The target is a four helix bundle protein from Polyangium.

Target sequence: MAGDAAGVAEQIERKDSDLARQLRRAMHSVALNTAEGAGNVAGHKRQRYQSALGSACEVLACIQVAQAMRYIGGVDARVLERMDHVIATLGRLVYRRTS

Starting nanobody, numbered sequentially along the chain rather than by an antibody scheme: QVQLVESGGSLVQPGGSLRLSCAASGRTSSINAVGWFRQAPGKEREFVAAINLSDGSTNYADSAKGRFTLSRDNTKNTVYLQMNSLKPDDTAVYYCAAYATVDDYGKDRRRLYWGQGTQVTVSS

This is the structural model for those sequences.
Amino acid sequence: MAGDAAGVAEQIERKDSDLARQLRRAMHSVALNTAEGAGNVAGHKRQRYQSALGSACEVLACIQVAQAMRYIGGVDARVLERMDHVIATLGRLVYRRTS
Amino acid sequence: QVQLVESGGSLVQPGGSLRLSCAASGRTSSINAVGWFRQAPGKEREFVAAINLSDGSTNYADSAKGRFTLSRDNTKNTVYLQMNSLKPDDTAVYYCAAYATVDDYGKDRRRLYWGQGTQVTVSS
Repeated sequence: MAGDAAGVAEQIERKDSDLARQLRRAMHSVALNTAEGAGNVAGHKRQRYQSALGSACEVLACIQVAQAMRYIGGVDARVLERMDHVIATLGRLVYRRTS
Repeated sequence: QVQLVESGGSLVQPGGSLRLSCAASGRTSSINAVGWFRQAPGKEREFVAAINLSDGSTNYADSAKGRFTLSRDNTKNTVYLQMNSLKPDDTAVYYCAAYATVDDYGKDRRRLYWGQGTQVTVSS
């Protein structure tokens, strides 16, 4: 989630500081909760990865809203695909029980 | 506080249609944009469609183009998602998100709000 999303937040901030702040908070929350999930015992890992997943969905929503509001000219497809990959990975960590 | 309530989700057969509603209530000065997202069981939440309420422009995910249409009711603070030609792959909880301007102690602030979701099931 790092890197490319931070650049999107900078572009948004030129038009709307409220949305940029919300995006940055969500990005920070993904990183923090993913790191805490990786460092915790099994029971707490799932809870932290669930929080990270919710924040990652918030990042996606902020970027899609920014595009709808025309704050950004277009989002690099690689950024969107990387975000989709992060969300999918976190989803697998949260729901890793196999059928 | 702004509340979003989705409604209109139900069980339909393949090829059927549903209209979802996203109604906003509470202290809001305006709704600037509304987006629809969905999450199927065991899958990630994904973008479906969004509307800019200032100029009426819309964006649709590839999976929605040609089948889903956004509209709004200017008198009710409500955005609709008309879903036609539904397929089993459209089965999901559908969430609306609204980017709204609210009064925060005399200052206008913009915030993203989520609804609780409405279940759409497409099955024979």

All the structures and changes in binding described here are computed predictions, with no measurements behind them.

The first variant makes the substitution Y99I in the nanobody's CDR3, and it scores far below the starting design. Tyr99 hydrogen bonds to the target's Asp16 and the backbone of Leu19, while packing against both residues and Val65. With isoleucine, the model cannot place the binder with confidence. A shorter side chain with no polar group probably cannot do both jobs. The starting design remains the template, the best design so far and the one on which the next variant is built.

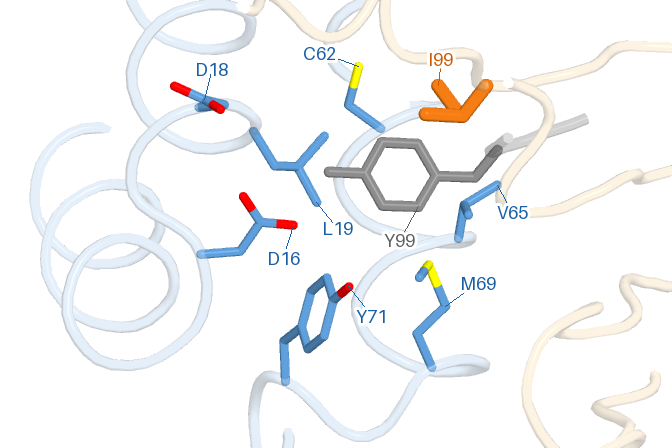
Y99I beside the target's Asp16, Leu19 and Val65, with the old side chain gray, the new one orange and target residues blue. Here and below, any dashes link polar atoms that lie close in one sampled model; the description keeps to bonds found in a majority of the models.

D104Y, also in CDR3, leaves computed binding about level. Neither aspartate nor tyrosine makes lasting contact with the target here, which likely explains why such different chemistry matters so little. The substitution is not kept.

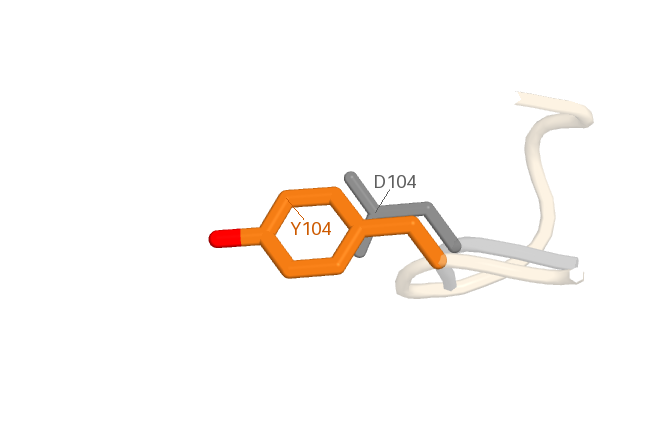
D104Y, with no target residue near enough to be drawn.

With Y99R, the nanobody is a much poorer predicted binder, and no reliable pose emerges. Arginine might seem a natural partner for the target's Asp16, but the tyrosine also lies against Leu19 and Val65. That greasy surface probably suits a flat ring better than a flexible, charged chain.

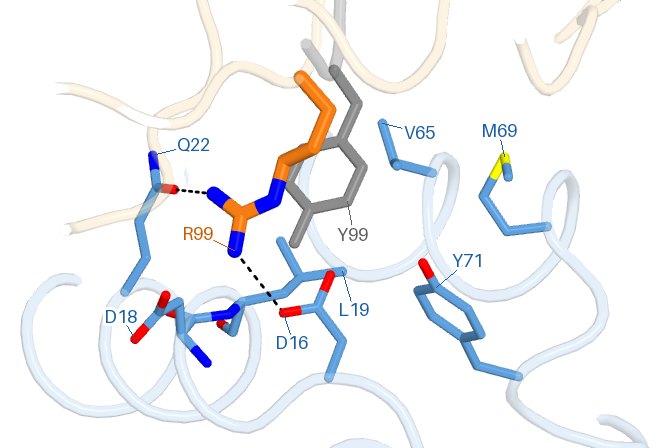
Y99R near the target's Asp16, Asp18, Leu19 and Val65.

Pairing R110I with L112G in CDR3 sends computed binding sharply down. In the template, Arg110 rests against the target's Asp18 and Leu112 against Ala61, and their backbones hydrogen bond to Asp18 and Gln22, respectively. The variant has no dependable pose. It removes a positive charge beside an acidic patch and an entire hydrophobic side chain, and either loss could be responsible.

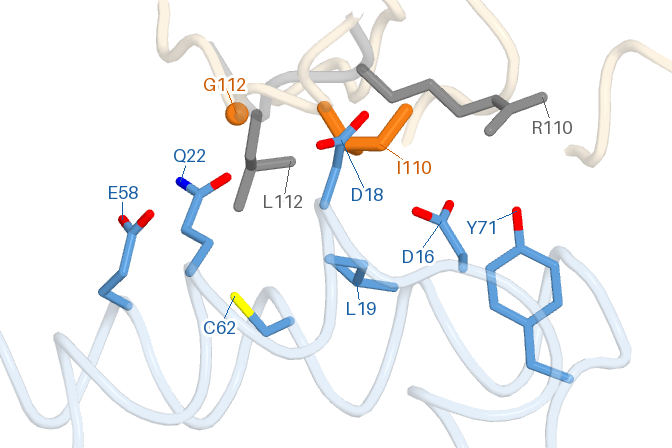
R110I and L112G laid onto the template's pose, near the target's Asp16, Asp18 and Gln22.

The next variant combines N32W in CDR1 with Y99W, and it ranks lower than the template. Trp32 sits against the target's Met69, as the asparagine did. Trp99 keeps the hydrogen bond to Asp16 and the surrounding packing, even reaching Asp18, but loses the bond to the Leu19 backbone. An aromatic ring with a hydrogen bond donor may be a partial stand-in for tyrosine, though the drop cannot be assigned to either substitution alone.

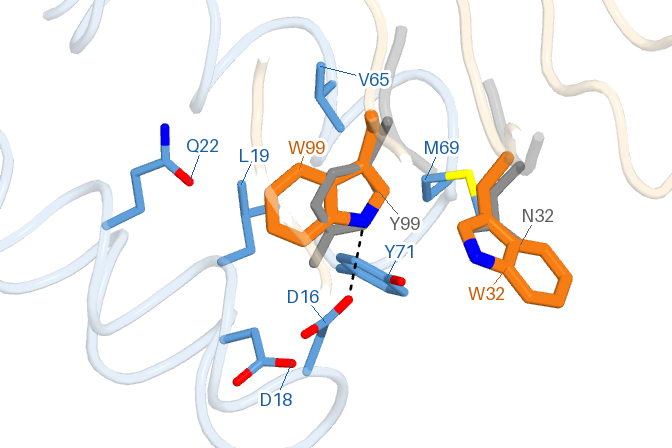
Y99W and N32W with the target's Asp16, Asp18, Leu19 and Met69.

S29L in CDR1, together with D103R, D104Y and L112I in CDR3, gives a better predicted binder. Positions 29, 103 and 104 stay clear of the target before and after. The visible difference is at 112, where leucine packed only on Ala61. Isoleucine nestles among the target's Leu19, Gln22, Ala61, Cys62 and Val65 and keeps the backbone hydrogen bond to Gln22. Its branched shape may fit this mostly nonpolar pocket better, but it is not tested alone, so the gain belongs to the group. All four substitutions enter the template.

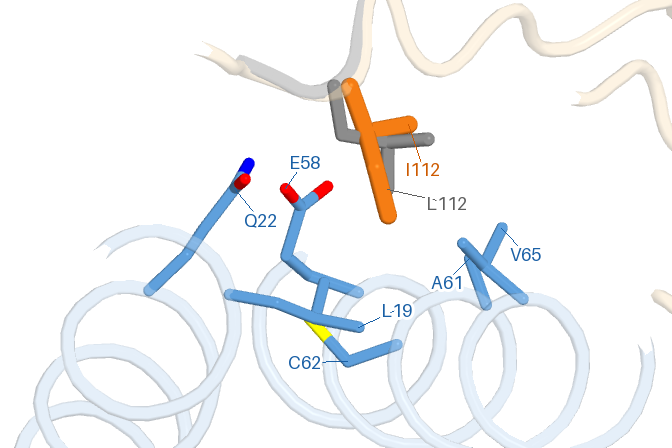
L112I among the target's Leu19, Gln22, Ala61, Cys62 and Val65.

On its own, R110I is computed to be strongly unfavorable. In the current template, Arg110 forms salt bridges with the target's Asp16 and Asp18. Isoleucine cannot, and the binder adopts a different pose, with Ile110 against Gln22, Glu58 and Cys62 and its backbone bonded to Glu58. The arginine's charge seems to help anchor CDR3 at the acidic patch.

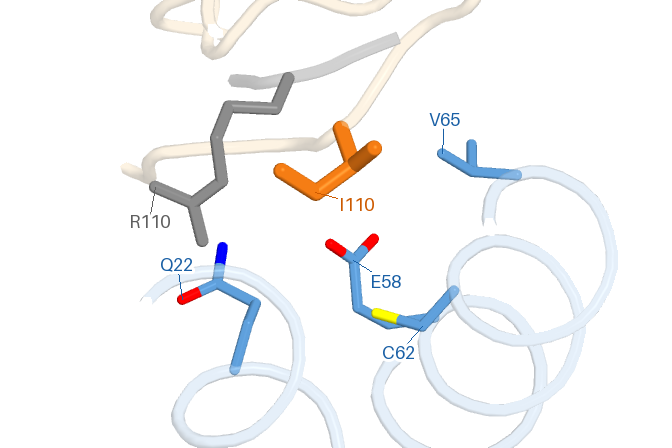
R110I near the target's Gln22, Glu58 and Cys62, with the old binder laid onto the new pose.

A variant carrying A33Y in CDR1, A50L and N59D in CDR2, and R109G in CDR3 scores far below the template and cannot be placed with confidence. Ala33 had packed against the target's Met69, while Ala50 and Asn59 only grazed Ala68 and Gln67. Removing Arg109 eliminates a positive charge close to the target's Arg21, which might be expected to help. Replacing two alanines with bulky residues may crowd the target's helix, though the individual effects are unknown.

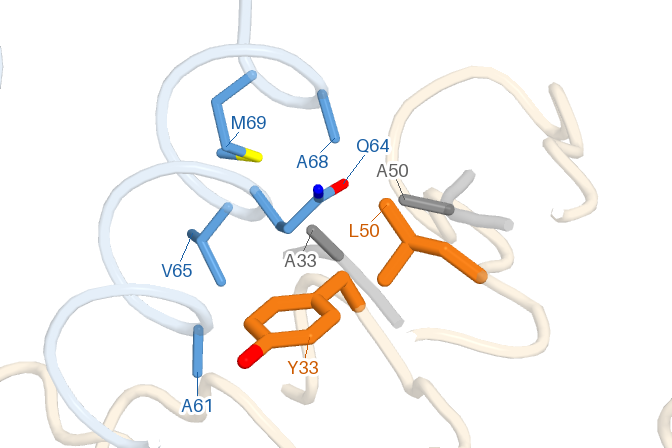
A33Y and A50L facing the target's Val65, Ala68 and Met69.

Computed binding also falls steeply with A33N alone. Where alanine packed on the target's Met69, asparagine merely brushes Val65, Ala68 and Met69, and the framework's Glu44 loses contact with Ala88. This nonpolar spot appears to want a small side chain and to offer little to an amide.

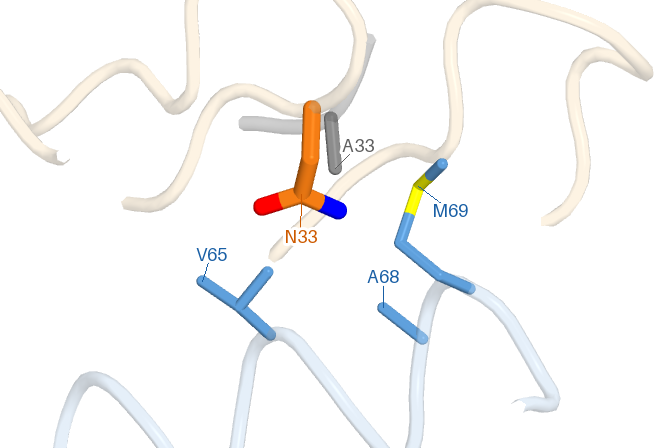
A33N beside the target's Val65, Ala68 and Met69.

N52G, in CDR2, ranks higher than the template and is carried forward. Asn52 packed on the target's Ala68 and hydrogen bonded to its backbone, whereas glycine hardly reaches it. Other contacts shift, however. The binder's Gln39 gains a hydrogen bond to Tyr95, Glu44 meets Leu53, and Asp55 packs on Arg70, while Phe37 leaves Gln64 and Glu44 leaves Ala88. Removing the side chain may let the whole nanobody settle more comfortably, enough to outweigh a lost hydrogen bond.

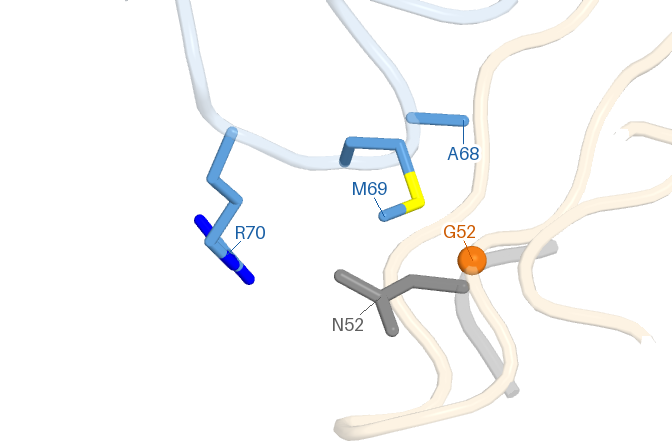
N52G next to the target's Ala68, Met69 and Arg70.

Together, I51L and G52T in CDR2 and Y99F and R110S in CDR3 make a far poorer predicted binder, with no trustworthy pose. Ile51 and Gly52 had only skimmed the target's Ala68. Phenylalanine keeps the ring at 99 but lacks the hydroxyl for hydrogen bonding, and serine gives up Arg110's salt bridge to Asp16 and probably its hydrogen bond to Tyr71. Those polar losses are plausible causes, as is renewed bulk at 52.

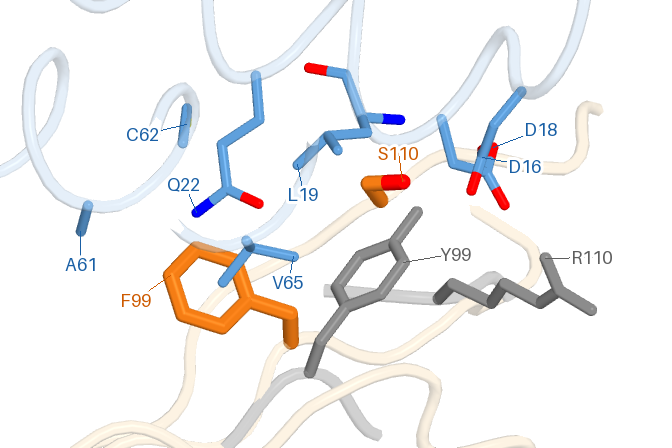
Y99F and R110S laid onto the template's pose, near the target's Asp16, Asp18 and Leu19.

Computed binding goes up with N32D and Y105G, and both join the template. Asp32 lies against the target's Met69 just as asparagine did, and CDR3 position 105 has no persistent contact in either form. The only other difference is that Arg110 loses its backbone hydrogen bond to Asp18. The contacts do not explain this improvement.

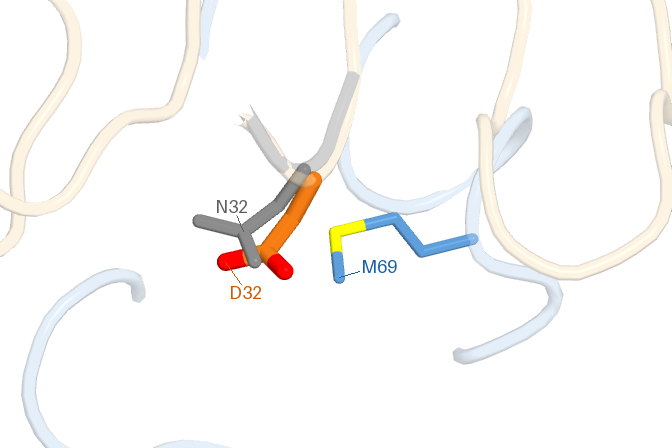
N32D beside the target's Met69.

G52I scores well below the template, a large drop. Isoleucine makes new contacts with the target's Ala68 and Met69, but the binder's Ala33 comes away from Met69, Glu44 from Leu53, and Asp55 no longer packs on Arg70. Since glycine also outranks asparagine here, a side chain at 52 probably acts as a wedge, touching the target at its neighbors' expense.

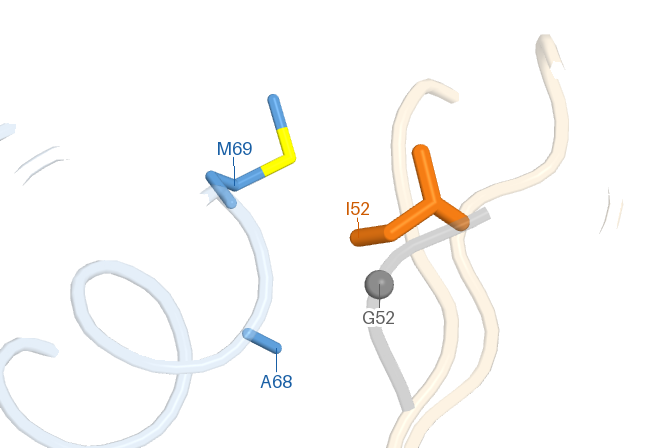
G52I against the target's Ala68 and Met69.

The combination of I51L, G52D, N59D and Y99P is computed to be highly unfavorable, and the binder's placement becomes uncertain. Proline cannot reproduce Tyr99's hydrogen bonds or its reach across the target's Leu19, Val65 and Met69. In CDR2, the variant also alters both residues skimming Ala68 and puts a charge where Asn59 met Gln67. Earlier results point to positions 99 and 52, without separating them.

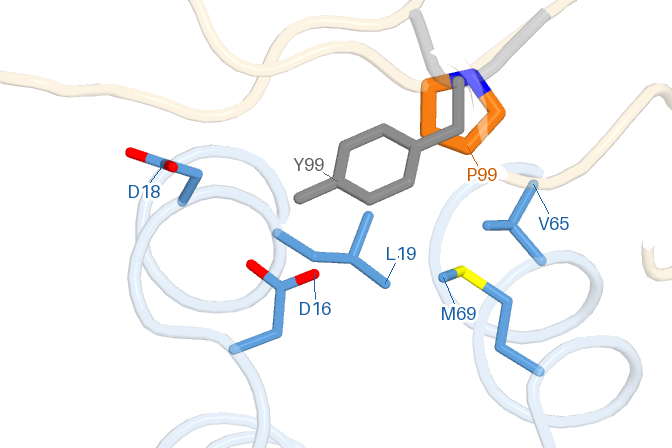
Y99P laid onto the template's pose, near the target's Asp16, Leu19, Val65 and Met69.

D55S in CDR2 with R110L ranks far lower than the template and yields no convincing pose. Each substitution removes a salt bridge, one from the binder's Asp55 to the target's Arg70, the other from the binder's Arg110 to the target's Asp16. Losing the arginine alone was already costly, so this variant cannot show how much Asp55 contributes.

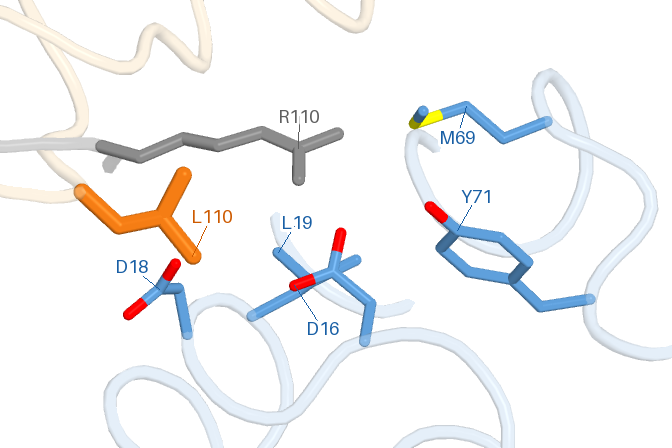
R110L laid onto the template's pose, beside the target's Asp16, Asp18 and Tyr71.

N59P scores about the same as the template and is not adopted. Proline keeps the asparagine's contact with the target's Gln67 and extends it to Ala68. The amide appears dispensable here, and the extra packing brings no clear predicted benefit.

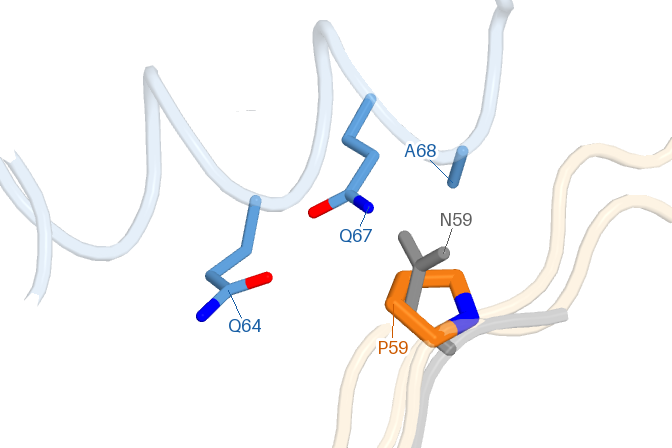
N59P near the target's Gln64, Gln67 and Ala68.

With D32E, computed binding is essentially unchanged, so aspartate stays. The longer glutamate keeps both the negative charge and the contact with the target's Met69, and Arg110 regains its backbone hydrogen bond to Asp18. That bond has now gone and returned without tracking the ranking, which suggests it matters little.

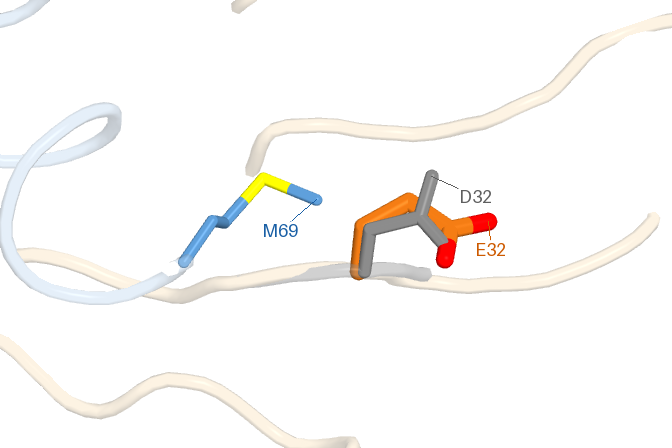
D32E beside the target's Met69.

S57W and N59V, both in CDR2, produce a poorer predicted binder. Serine touched the target's Arg70 and asparagine its Gln67, and both replacements keep those contacts while adding Ala68. Yet the binder's Glu44 loses Leu53 and Asp55 stops packing on Arg70, as happened with G52I. Extra bulk near Ala68 may again disturb how the binder sits, although neither substitution is isolated.

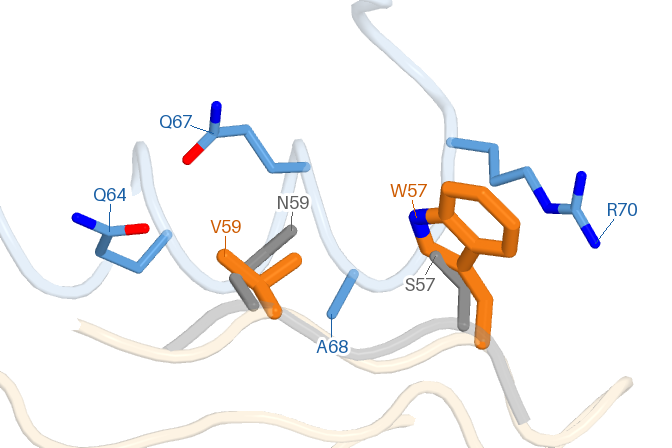
N59V and S57W along the target's Gln67, Ala68 and Arg70.

For D32N, D55W, R110Q and I112L together, computed binding drops sharply and no pose is reliable. The residues that formed salt bridges with the target's Arg70 and Asp16 both become neutral. Position 32, beside Met69, returns to asparagine, and 112 returns to leucine, which earlier made less contact with the pocket around Ala61. Several of these changes could contribute, and the template stands.

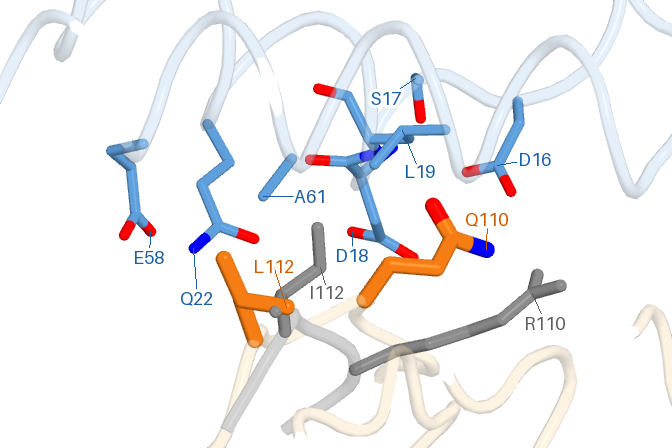
I112L and R110Q laid onto the template's pose, near the target's Asp16, Asp18, Gln22 and Ala61.

The best design overall carries S29L, N32D, N52G, D103R, D104Y, Y105G and L112I. It ranks far higher than the starting nanobody, and its interface is predicted with confidence.

Final sequence: QVQLVESGGSLVQPGGSLRLSCAASGRTLSIDAVGWFRQAPGKEREFVAAIGLSDGSTNYADSAKGRFTLSRDNTKNTVYLQMNSLKPDDTAVYYCAAYATVRYGGKDRRRIYWGQGTQVTVSS

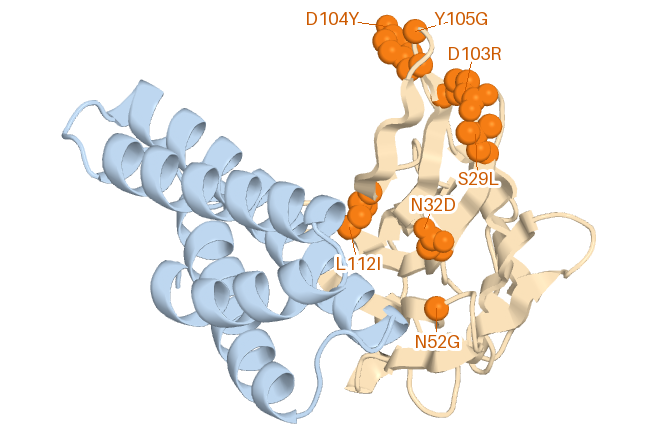
The final complex, with the target pale blue, the binder pale orange and side chains that differ from the start shown as orange spheres.

For this target, the predictions favor a CDR3 that serves both the acidic patch at Asp16 and Asp18 and the nonpolar surface beside it. That means tyrosine at binder position 99, to hydrogen bond while covering Leu19, Val65 and Met69, and arginine at 110, to pair with Asp16. Isoleucine at 112 fills the pocket around Ala61 and Cys62, though its benefit is seen only alongside other substitutions. Near the target's Ala68 and Met69, small residues are preferred, with alanine at binder position 33 and glycine at 52.

The best model also pairs the binder's Asp55 with the target's Arg70, and its Arg111 and Trp114 with Glu58. From the framework, Phe37 and Phe47 cover Leu60, Ala61 and Gln64, while Gln39 and the Lys43 backbone hydrogen bond to Tyr95. None of these is tested individually. There is some latitude at binder positions 32, 59 and 104, where certain swaps make little difference. The changes to avoid, by these predictions, are replacing Tyr99, removing the charge at 110, and adding bulk against Ala68 and Met69 that gains a local contact while loosening the fit elsewhere.